Designing a minibinder against a Vibrio harveyi phage baseplate plug family protein

How does a small protein cover a greasy patch bordered by arginines? That was the problem posed by this site on a phage baseplate plug family protein from Vibrio harveyi, where strands and a helix set nonpolar side chains beside charged ones.

The target had this sequence: MIQRIPIEVLPNQSLEVLLGGRRYSLSIKCIGDSMAITIVRDDVTIIEGLIIPANEPLIPYKYLEDGNFVMRSDGDEIPYYENFGSSVRLLWVSQDELEQVRGSN

The starting binder, 88 residues long, had this one: MKKLSKKELEKLKEEIKKYAEELKKKENPSAEDLIRLFDLLLEFFVGRGGSLPDGKQYSINELIGIADKIEEYFEEYLEEEEDEEENN

Here is the predicted structure of the unmutated complex.
């Protein structure tokens, strides 16, 4: 499935969410003028302290991909917590959707 | 995301049509490629004064289906706006 993940307009936050049958713990922190994310999937850290890019998959390696996240940002602006309620939003796509379109040939 | 003018919505409708066709032709789309279709549709529906439901999960086939009908959704918007305009 494809869905929006609600995040707060806060410089530092953590949340737990069930996505694609797995338990995710997301930690988002403000570092200088940027935001960093740590992603823990079923108690295994898969991404640690990544400076969040605009409009790119957060899990960059295919062997780690079991679903993925994108921080969508209007105008490719660097994601910043003040904009989490407006021009910046966190989205998720499940691996089933990715495999459906990749494997439907 | 904000309410958009008629001209902005028409431009976004054309972008959605073009993007949905490009997406259907990709053999190995990224997570961003699929998410972008969802985000474009969200921008359109919020832009015309509605919304896609927060927290609702969508399949890629549902999103493509909405994109294939985007012209119908734009024409509904035009009809609603004409009904709301005062005589000049």
């Amino acid at each position: 499935m494809i869905q929006r993940i609600p995040i707060e307009v806060l410089p530092n936050q953590s949340l737990e969410v069930l996505l694609g049958g797995r338990r995710y713990s997301l930690s988002i922190k403000c570092i200088g003028d940027s935001m960093a994310i740590t992603i823990v999937r079923d108690d295994v850290t898969i991404i640690e302290g990544l400076i969040i890019p605009a409009n790119e998959p957060l899990i960059p390696y295919k062997y780690l991909e079991d679903g993925n996240f994108v921080m969508r940002s209007d105008g490719d602006e660097i994601p910043y917590y003040e904009n989490f309620g407006s021009s910046v939003r966190l989205l998720w796509v499940s691996q089933d959707e990715l495999e459906q379109v990749r494997g439907s040939n | 995301m904000k309410k958009l003018s008629k001209k902005e919505l028409e431009k976004l409708k054309e972008e959605i049509k073009k993007y949905a066709e490009e997406l259907k032709k990709k053999e190995n789309p990224s997570a961003e490629d699929l998410i972008r279709l969802f985000d474009l549709l969200l921008e359109f529906f919020v832009g015309r004064g509605g919304s896609l439901p927060d927290g609702k999960q969508y399949s890629i086939n549902e999103l493509i289906g909405i994109a294939d009908k985007i012209e119908e959704y734009f024409e509904e918007y035009l009809e609603e706006e004409e009904d709301e305009e005062e005589n000049n």

Every structure and every effect on binding here was a computed estimate, plausible perhaps, but never measured.

At the start, the binder's second helix lay across the target's strands and helix, while a loop and its third helix held the target's N-terminal end. Each candidate was made from the best design so far, which I'll call the template, and compared with it.

The first candidate changed glutamate 32 to glutamine and glutamate 62 to isoleucine, and I'd call the pair a heavy loser for predicted binding. Glu32, in the second helix, had formed a salt bridge with target Arg72, while Glu62, in the third, had no lasting contact. With both charges gone, the binder could not be placed reliably, and neither mutation could be singled out.

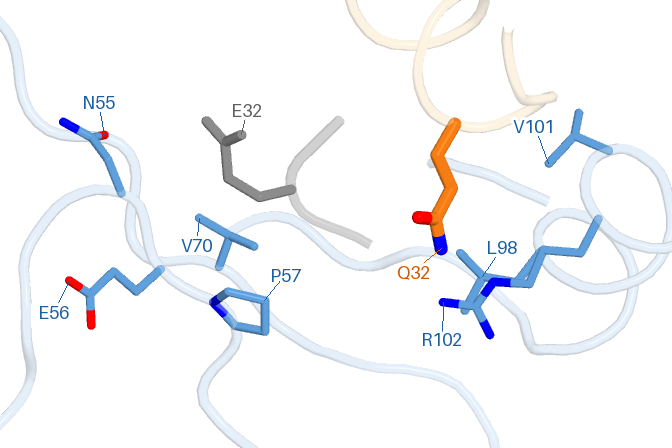
Glutamate 32 to glutamine is laid onto the template's pose near target Pro57 and Val70, with the old side chain gray, the new one orange and target residues blue. Throughout, dashed lines are the polar contacts of just the one model drawn; a bond that most other predictions lack is treated as absent in the text.

For the complex, leucine 34 to methionine was a change predicted to reduce affinity sharply. From the second helix, Leu34 had nestled among target Val93, Glu97, Leu98 and Val101. No dependable complex emerged with methionine, perhaps because a flexible, unbranched chain filled that hollow less well.

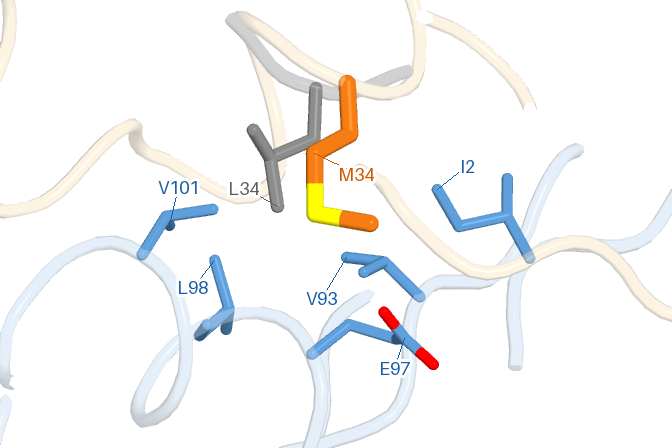
Leucine 34 to methionine is overlaid on the template's pose, among target Val93, Leu98 and Val101.

With isoleucine 35 to methionine included, the binder was expected to track the template closely. This second-helix position kept target Val70, Arg72, Leu91 and Val93, and traded Trp92 for Ile2. Extra packing by binder Leu34 and Asp39 may have offset the loss of hydrogen bonds to target Arg102. The mutation was not kept.

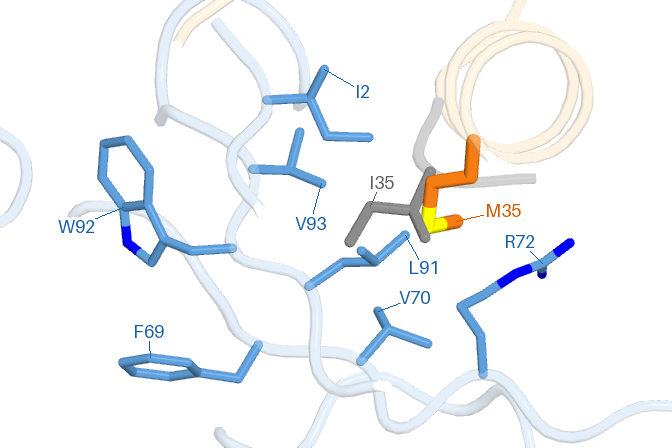
Isoleucine 35 to methionine is shown with target Ile2, Val70, Leu91 and Trp92.

I'd call arginine 36 to lysine a winner for predicted binding. In the second helix, Arg36 had held its positive charge close to target Arg72. Lysine, also positive but smaller, packed against that arginine, and binder Glu32 gained packing on target Asn55 and Arg72, although binder Met1 and Asp39 each gave up some contact. Perhaps lysine eased a crowded, repulsive pairing. This became the template.

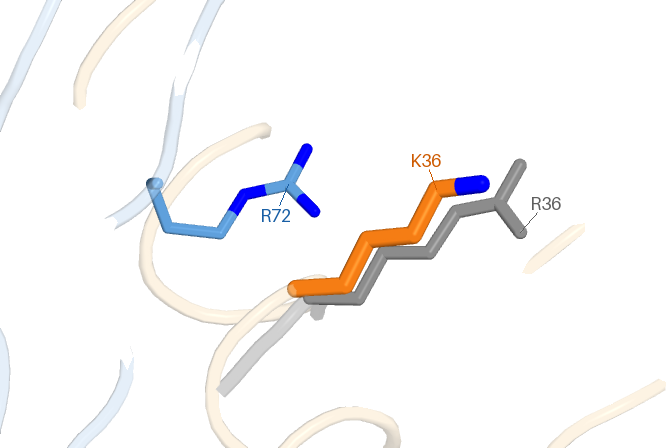
Arginine 36 to lysine appears beside target Arg72.

On this template, isoleucine 35 to methionine was a strongly affinity-reducing change in the modelled complex. It again traded target Trp92 for Ile2, but now the binder shifted, its Pro29 leaving target Val101 and its Ala31 leaving target Asn68. Tolerance for methionine apparently depended on the neighbor at position 36.

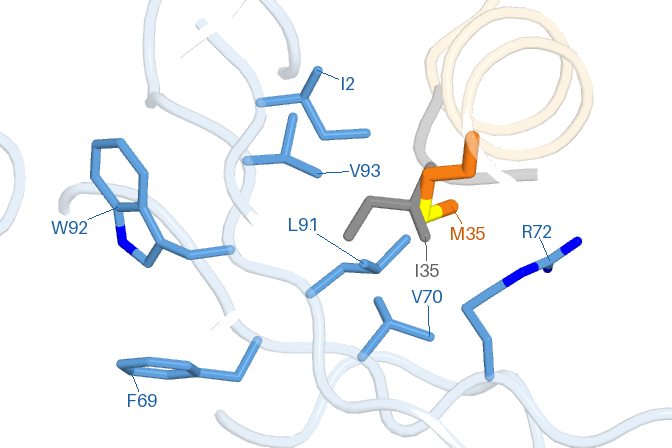
Isoleucine 35 to methionine is drawn among target Ile2, Arg72, Trp92 and Val93.

As long as it carried phenylalanine 38 to leucine and glutamine 57 to histidine, the binder was predicted to fall far behind the template. Phe38, in the second helix, had covered target Ile2, Gln3 and Leu91, and loop residue Gln57 had hydrogen-bonded to that same Gln3. Losing the broad ring or the amide could each explain why the placement became uncertain.

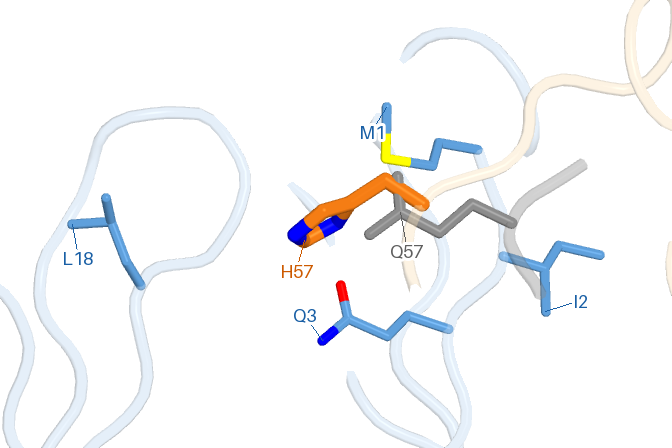
Glutamine 57 to histidine is shown near target Met1, Ile2 and Gln3.

I'd call methionine 1 to serine a loser by a wide predicted margin. The binder's first residue had rested on target Arg89, and with serine no convincing arrangement was found. Serine was probably too short and polar to lie along the arginine's hydrocarbon stem.

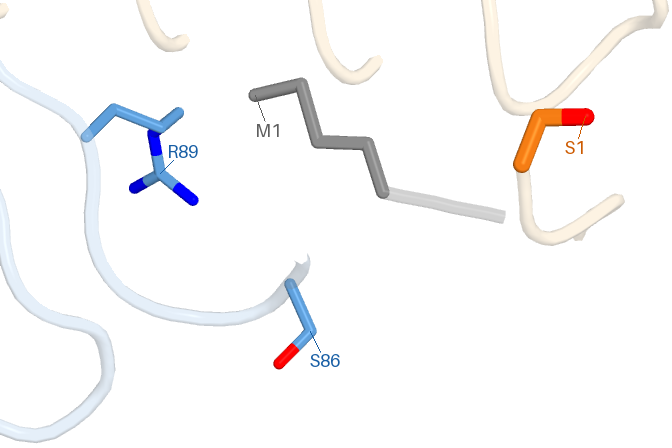
Methionine 1 to serine is overlaid on the template's pose, by target Ser86 and Arg89.

For the bound pair, alanine 31 to glutamate greatly reduced computed affinity. Ala31, early in the second helix, had tucked against target Pro57, Asn68 and Leu98. The candidate had no trustworthy placement, suggesting that this snug spot could not take a long, charged side chain.

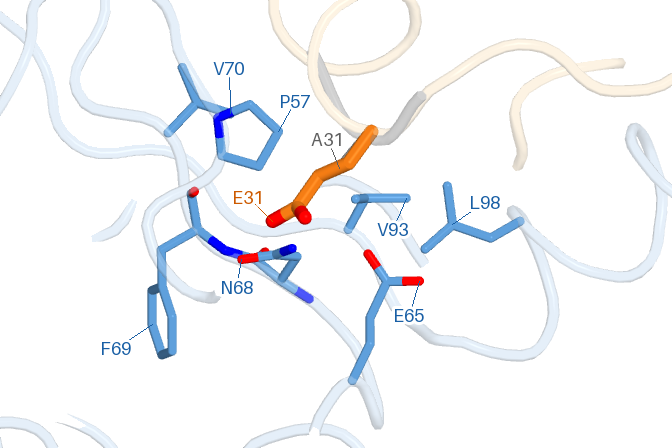
Alanine 31 to glutamate is laid onto the template's pose, among target Pro57, Glu65, Asn68 and Leu98.

With glutamate 62 to isoleucine alone, the binder was expected to underperform the template badly. Glu62 had only grazed target Met1, so contacts did not explain why the complex became uncertain. This mutation might therefore have been enough to sink the first candidate, whatever Gln32 did.

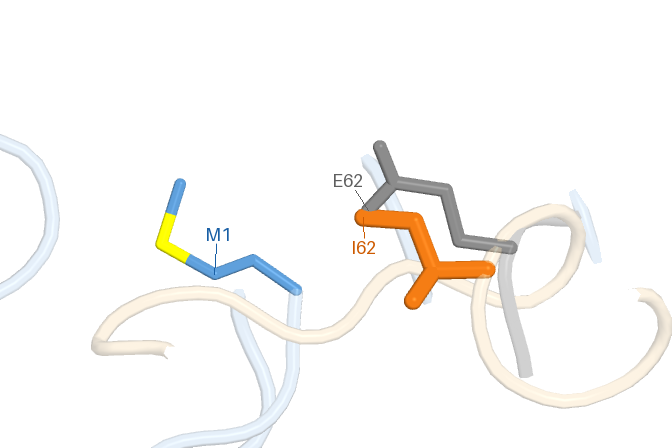
Glutamate 62 to isoleucine appears near target Met1.

I'd call proline 29 to alanine a large predicted loss. In the loop before the second helix, Pro29 had leaned on target Val101 and Arg102, its backbone hydrogen-bonding to the latter. Alanine left the docking unresolved, possibly because the rigid ring had held the loop in shape.

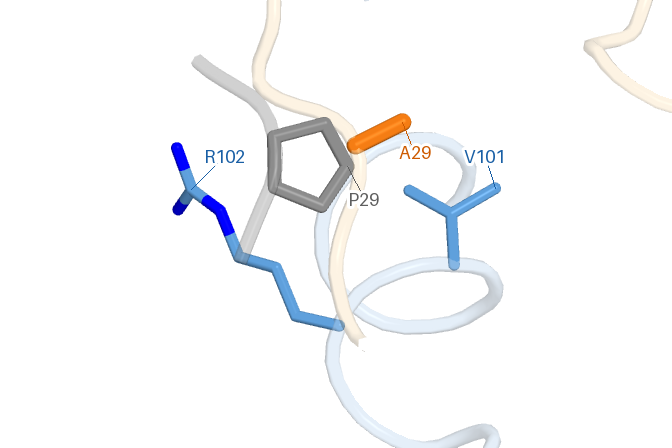
Proline 29 to alanine is overlaid on the template's pose, beside target Val101 and Arg102.

In the modelled complex, asparagine 28 to glutamate with isoleucine 35 to methionine cut affinity severely. Loop residue Asn28 had merely brushed target Arg102, whereas Ile35 had sat squarely on the strands. No reliable fit remained. Since methionine alone had already hurt this template, the result said little about Glu28.

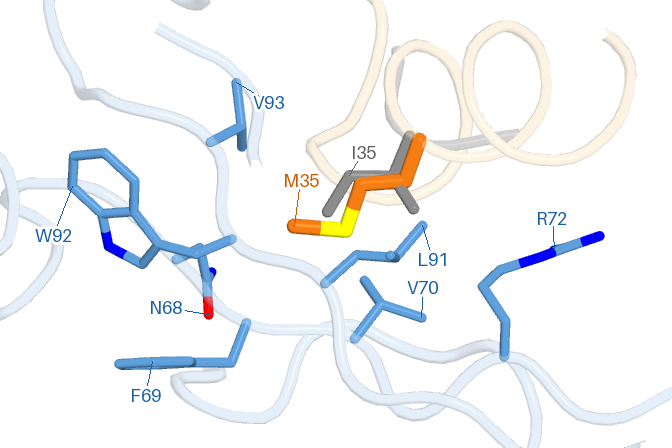
Isoleucine 35 to methionine is shown against target Val70, Leu91 and Val93.

With glutamate 32 to aspartate in place, the binder was predicted to underperform the template. Glu32 had reached target Asn55, Pro57, Val70 and Arg72. The shorter aspartate held none of them steadily, and binder Leu34 lost target Val93. Aspartate may have kept the cost of a charge at the interface without the contacts, and it is also a poorer helix former.

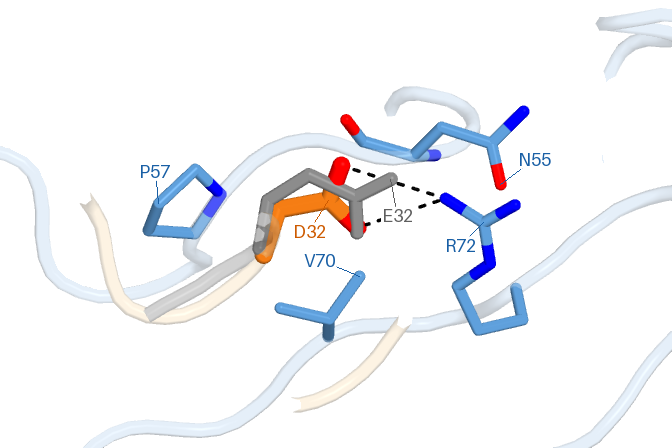
Glutamate 32 to aspartate is drawn with target Asn55, Pro57, Val70 and Arg72.

I'd call leucine 52 to isoleucine a winner for computed binding. Neither side chain at this loop position made lasting contact with the target, yet binder Met1 regained a backbone hydrogen bond with target Ser86, and binder Asp39 again met target Leu91. The benefit was presumably indirect, through the binder's own shape. Ile52 joined Lys36 in the template.

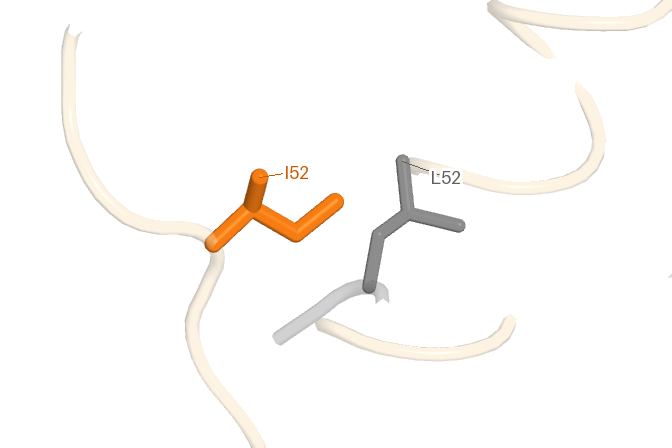
Leucine 52 to isoleucine is shown with the old binder laid onto the new pose and no target residue near enough to draw.

For the complex, leucine 34 to methionine with glutamine 57 to glutamate lowered expected affinity steeply. Leu34 had fitted against the target's helix, and Gln57 against target Met1 and Gln3. The binder could no longer be positioned with confidence. Met34 had done similar harm earlier, so the new charge was not necessarily to blame.

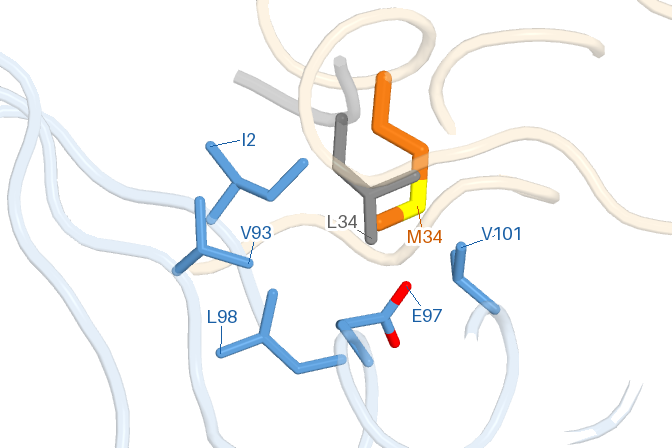
Leucine 34 to methionine appears among target Val93, Glu97, Leu98 and Val101.

With isoleucine 35 to methionine alongside Lys36 and Ile52, the binder was predicted to trail the template by far. Isoleucine's seat on target Val70, Leu91 and Val93 gave way to no clear arrangement. Its compact, branched shape seemed to matter in the designs carrying Lys36.

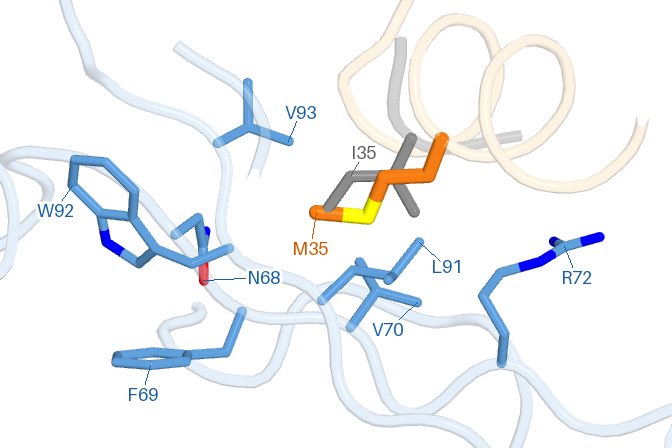
Isoleucine 35 to methionine is drawn near target Val70, Arg72 and Trp92.

I'd call aspartate 54 to alanine a major loser for predicted binding. Asp54, in a loop, had formed a salt bridge with target Arg4. Alanine only skimmed target Arg4 and Pro6, and binder Glu32 also lost some packing. The missing charge pair was the likeliest cause.

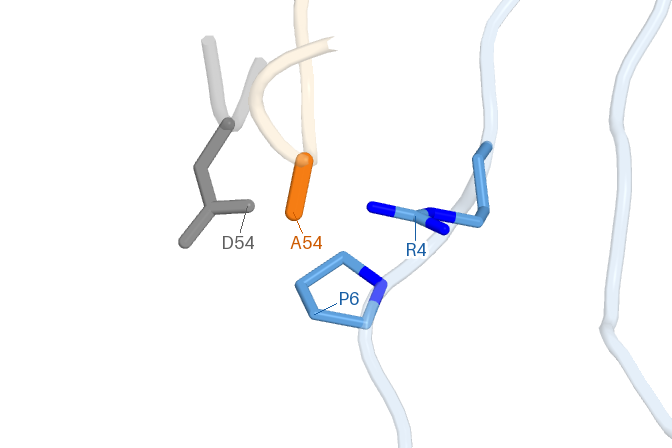
Aspartate 54 to alanine is shown beside target Arg4 and Pro6.

For the bound pair, leucine 34 to methionine with phenylalanine 38 to tyrosine was computed to reduce affinity greatly. Both original side chains had lain on the nonpolar patch, and no credible placement survived. A hydroxyl might sit poorly by target Ile2 and Leu91, but Met34 could have accounted for the loss alone.

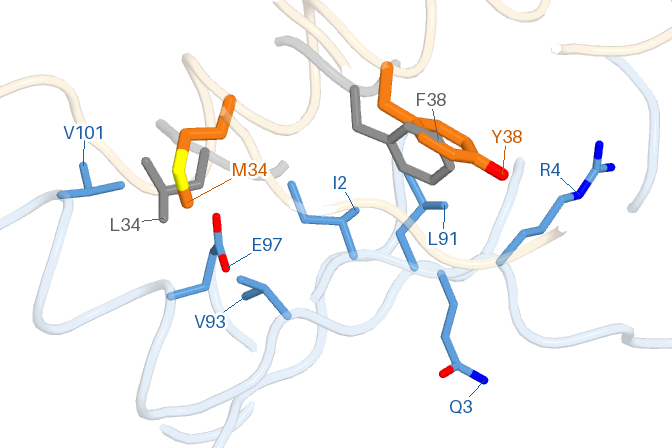
Leucine 34 to methionine and phenylalanine 38 to tyrosine appear with target Ile2, Leu91, Val93 and Val101.

As long as lysine 2 to arginine and glutamate 32 to alanine were included, the binder was expected to outbind the template. Neither residue at loop position 2 held the target steadily. Ala32 gave up the salt bridge to target Arg72 and kept only target Pro57, so contacts did not explain the gain. Unlike aspartate, alanine is uncharged and favors a helix, which may have helped, but neither mutation was tested alone. Both were kept.

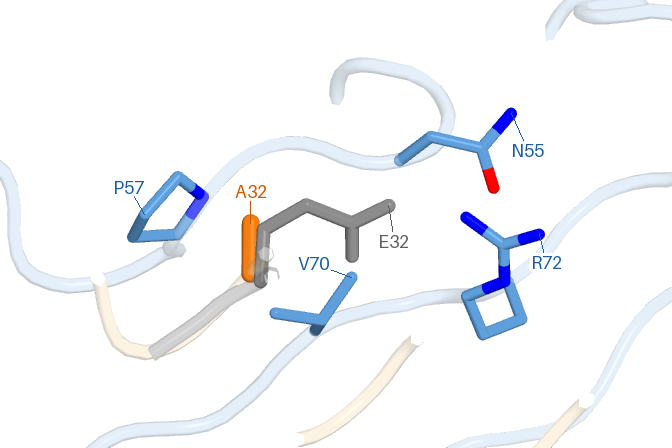
Glutamate 32 to alanine is shown with target Asn55, Pro57, Val70 and Arg72.

That candidate, carrying Arg2, Ala32, Lys36 and Ile52, was the best overall. It had a confidently modelled interface and was predicted to bind far better than the start.

Its sequence was: MRKLSKKELEKLKEEIKKYAEELKKKENPSAADLIKLFDLLLEFFVGRGGSIPDGKQYSINELIGIADKIEEYFEEYLEEEEDEEENN

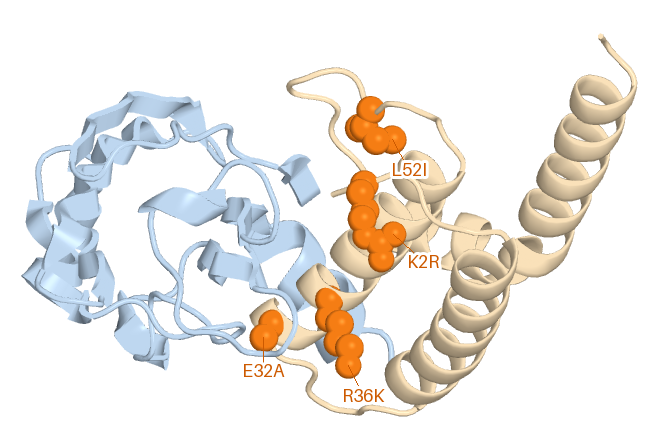
The whole final complex is shown with the target pale blue, the binder pale orange and the side chains that differ from the start as orange spheres.

So what did this target want? At the center, the predictions favored a closely fitted nonpolar face on the binder: a small Ala31, branched Leu34 and Ile35, and probably the ring of Phe38, with Pro29 against the target's helix. Binder Ile60 and Leu63 also covered target Ile2, and the Tyr58 backbone hydrogen-bonded to it, though these were never varied.

Around that center, they favored an acid at binder position 54 for target Arg4, methionine at position 1 along target Arg89, and lysine over arginine at 36 beside target Arg72. Binder Asp39 paired with both Arg72 and Arg89, and Gln57 with target Gln3, but neither role was tested in isolation. The predictions also preferred Ile52 and Glu62, despite little or no target contact, and Ala32 together with Arg2. They disfavored methionine at 34, methionine at 35 once Lys36 was present, glutamate at 31, aspartate at 32, and alanine in place of Pro29 or Asp54.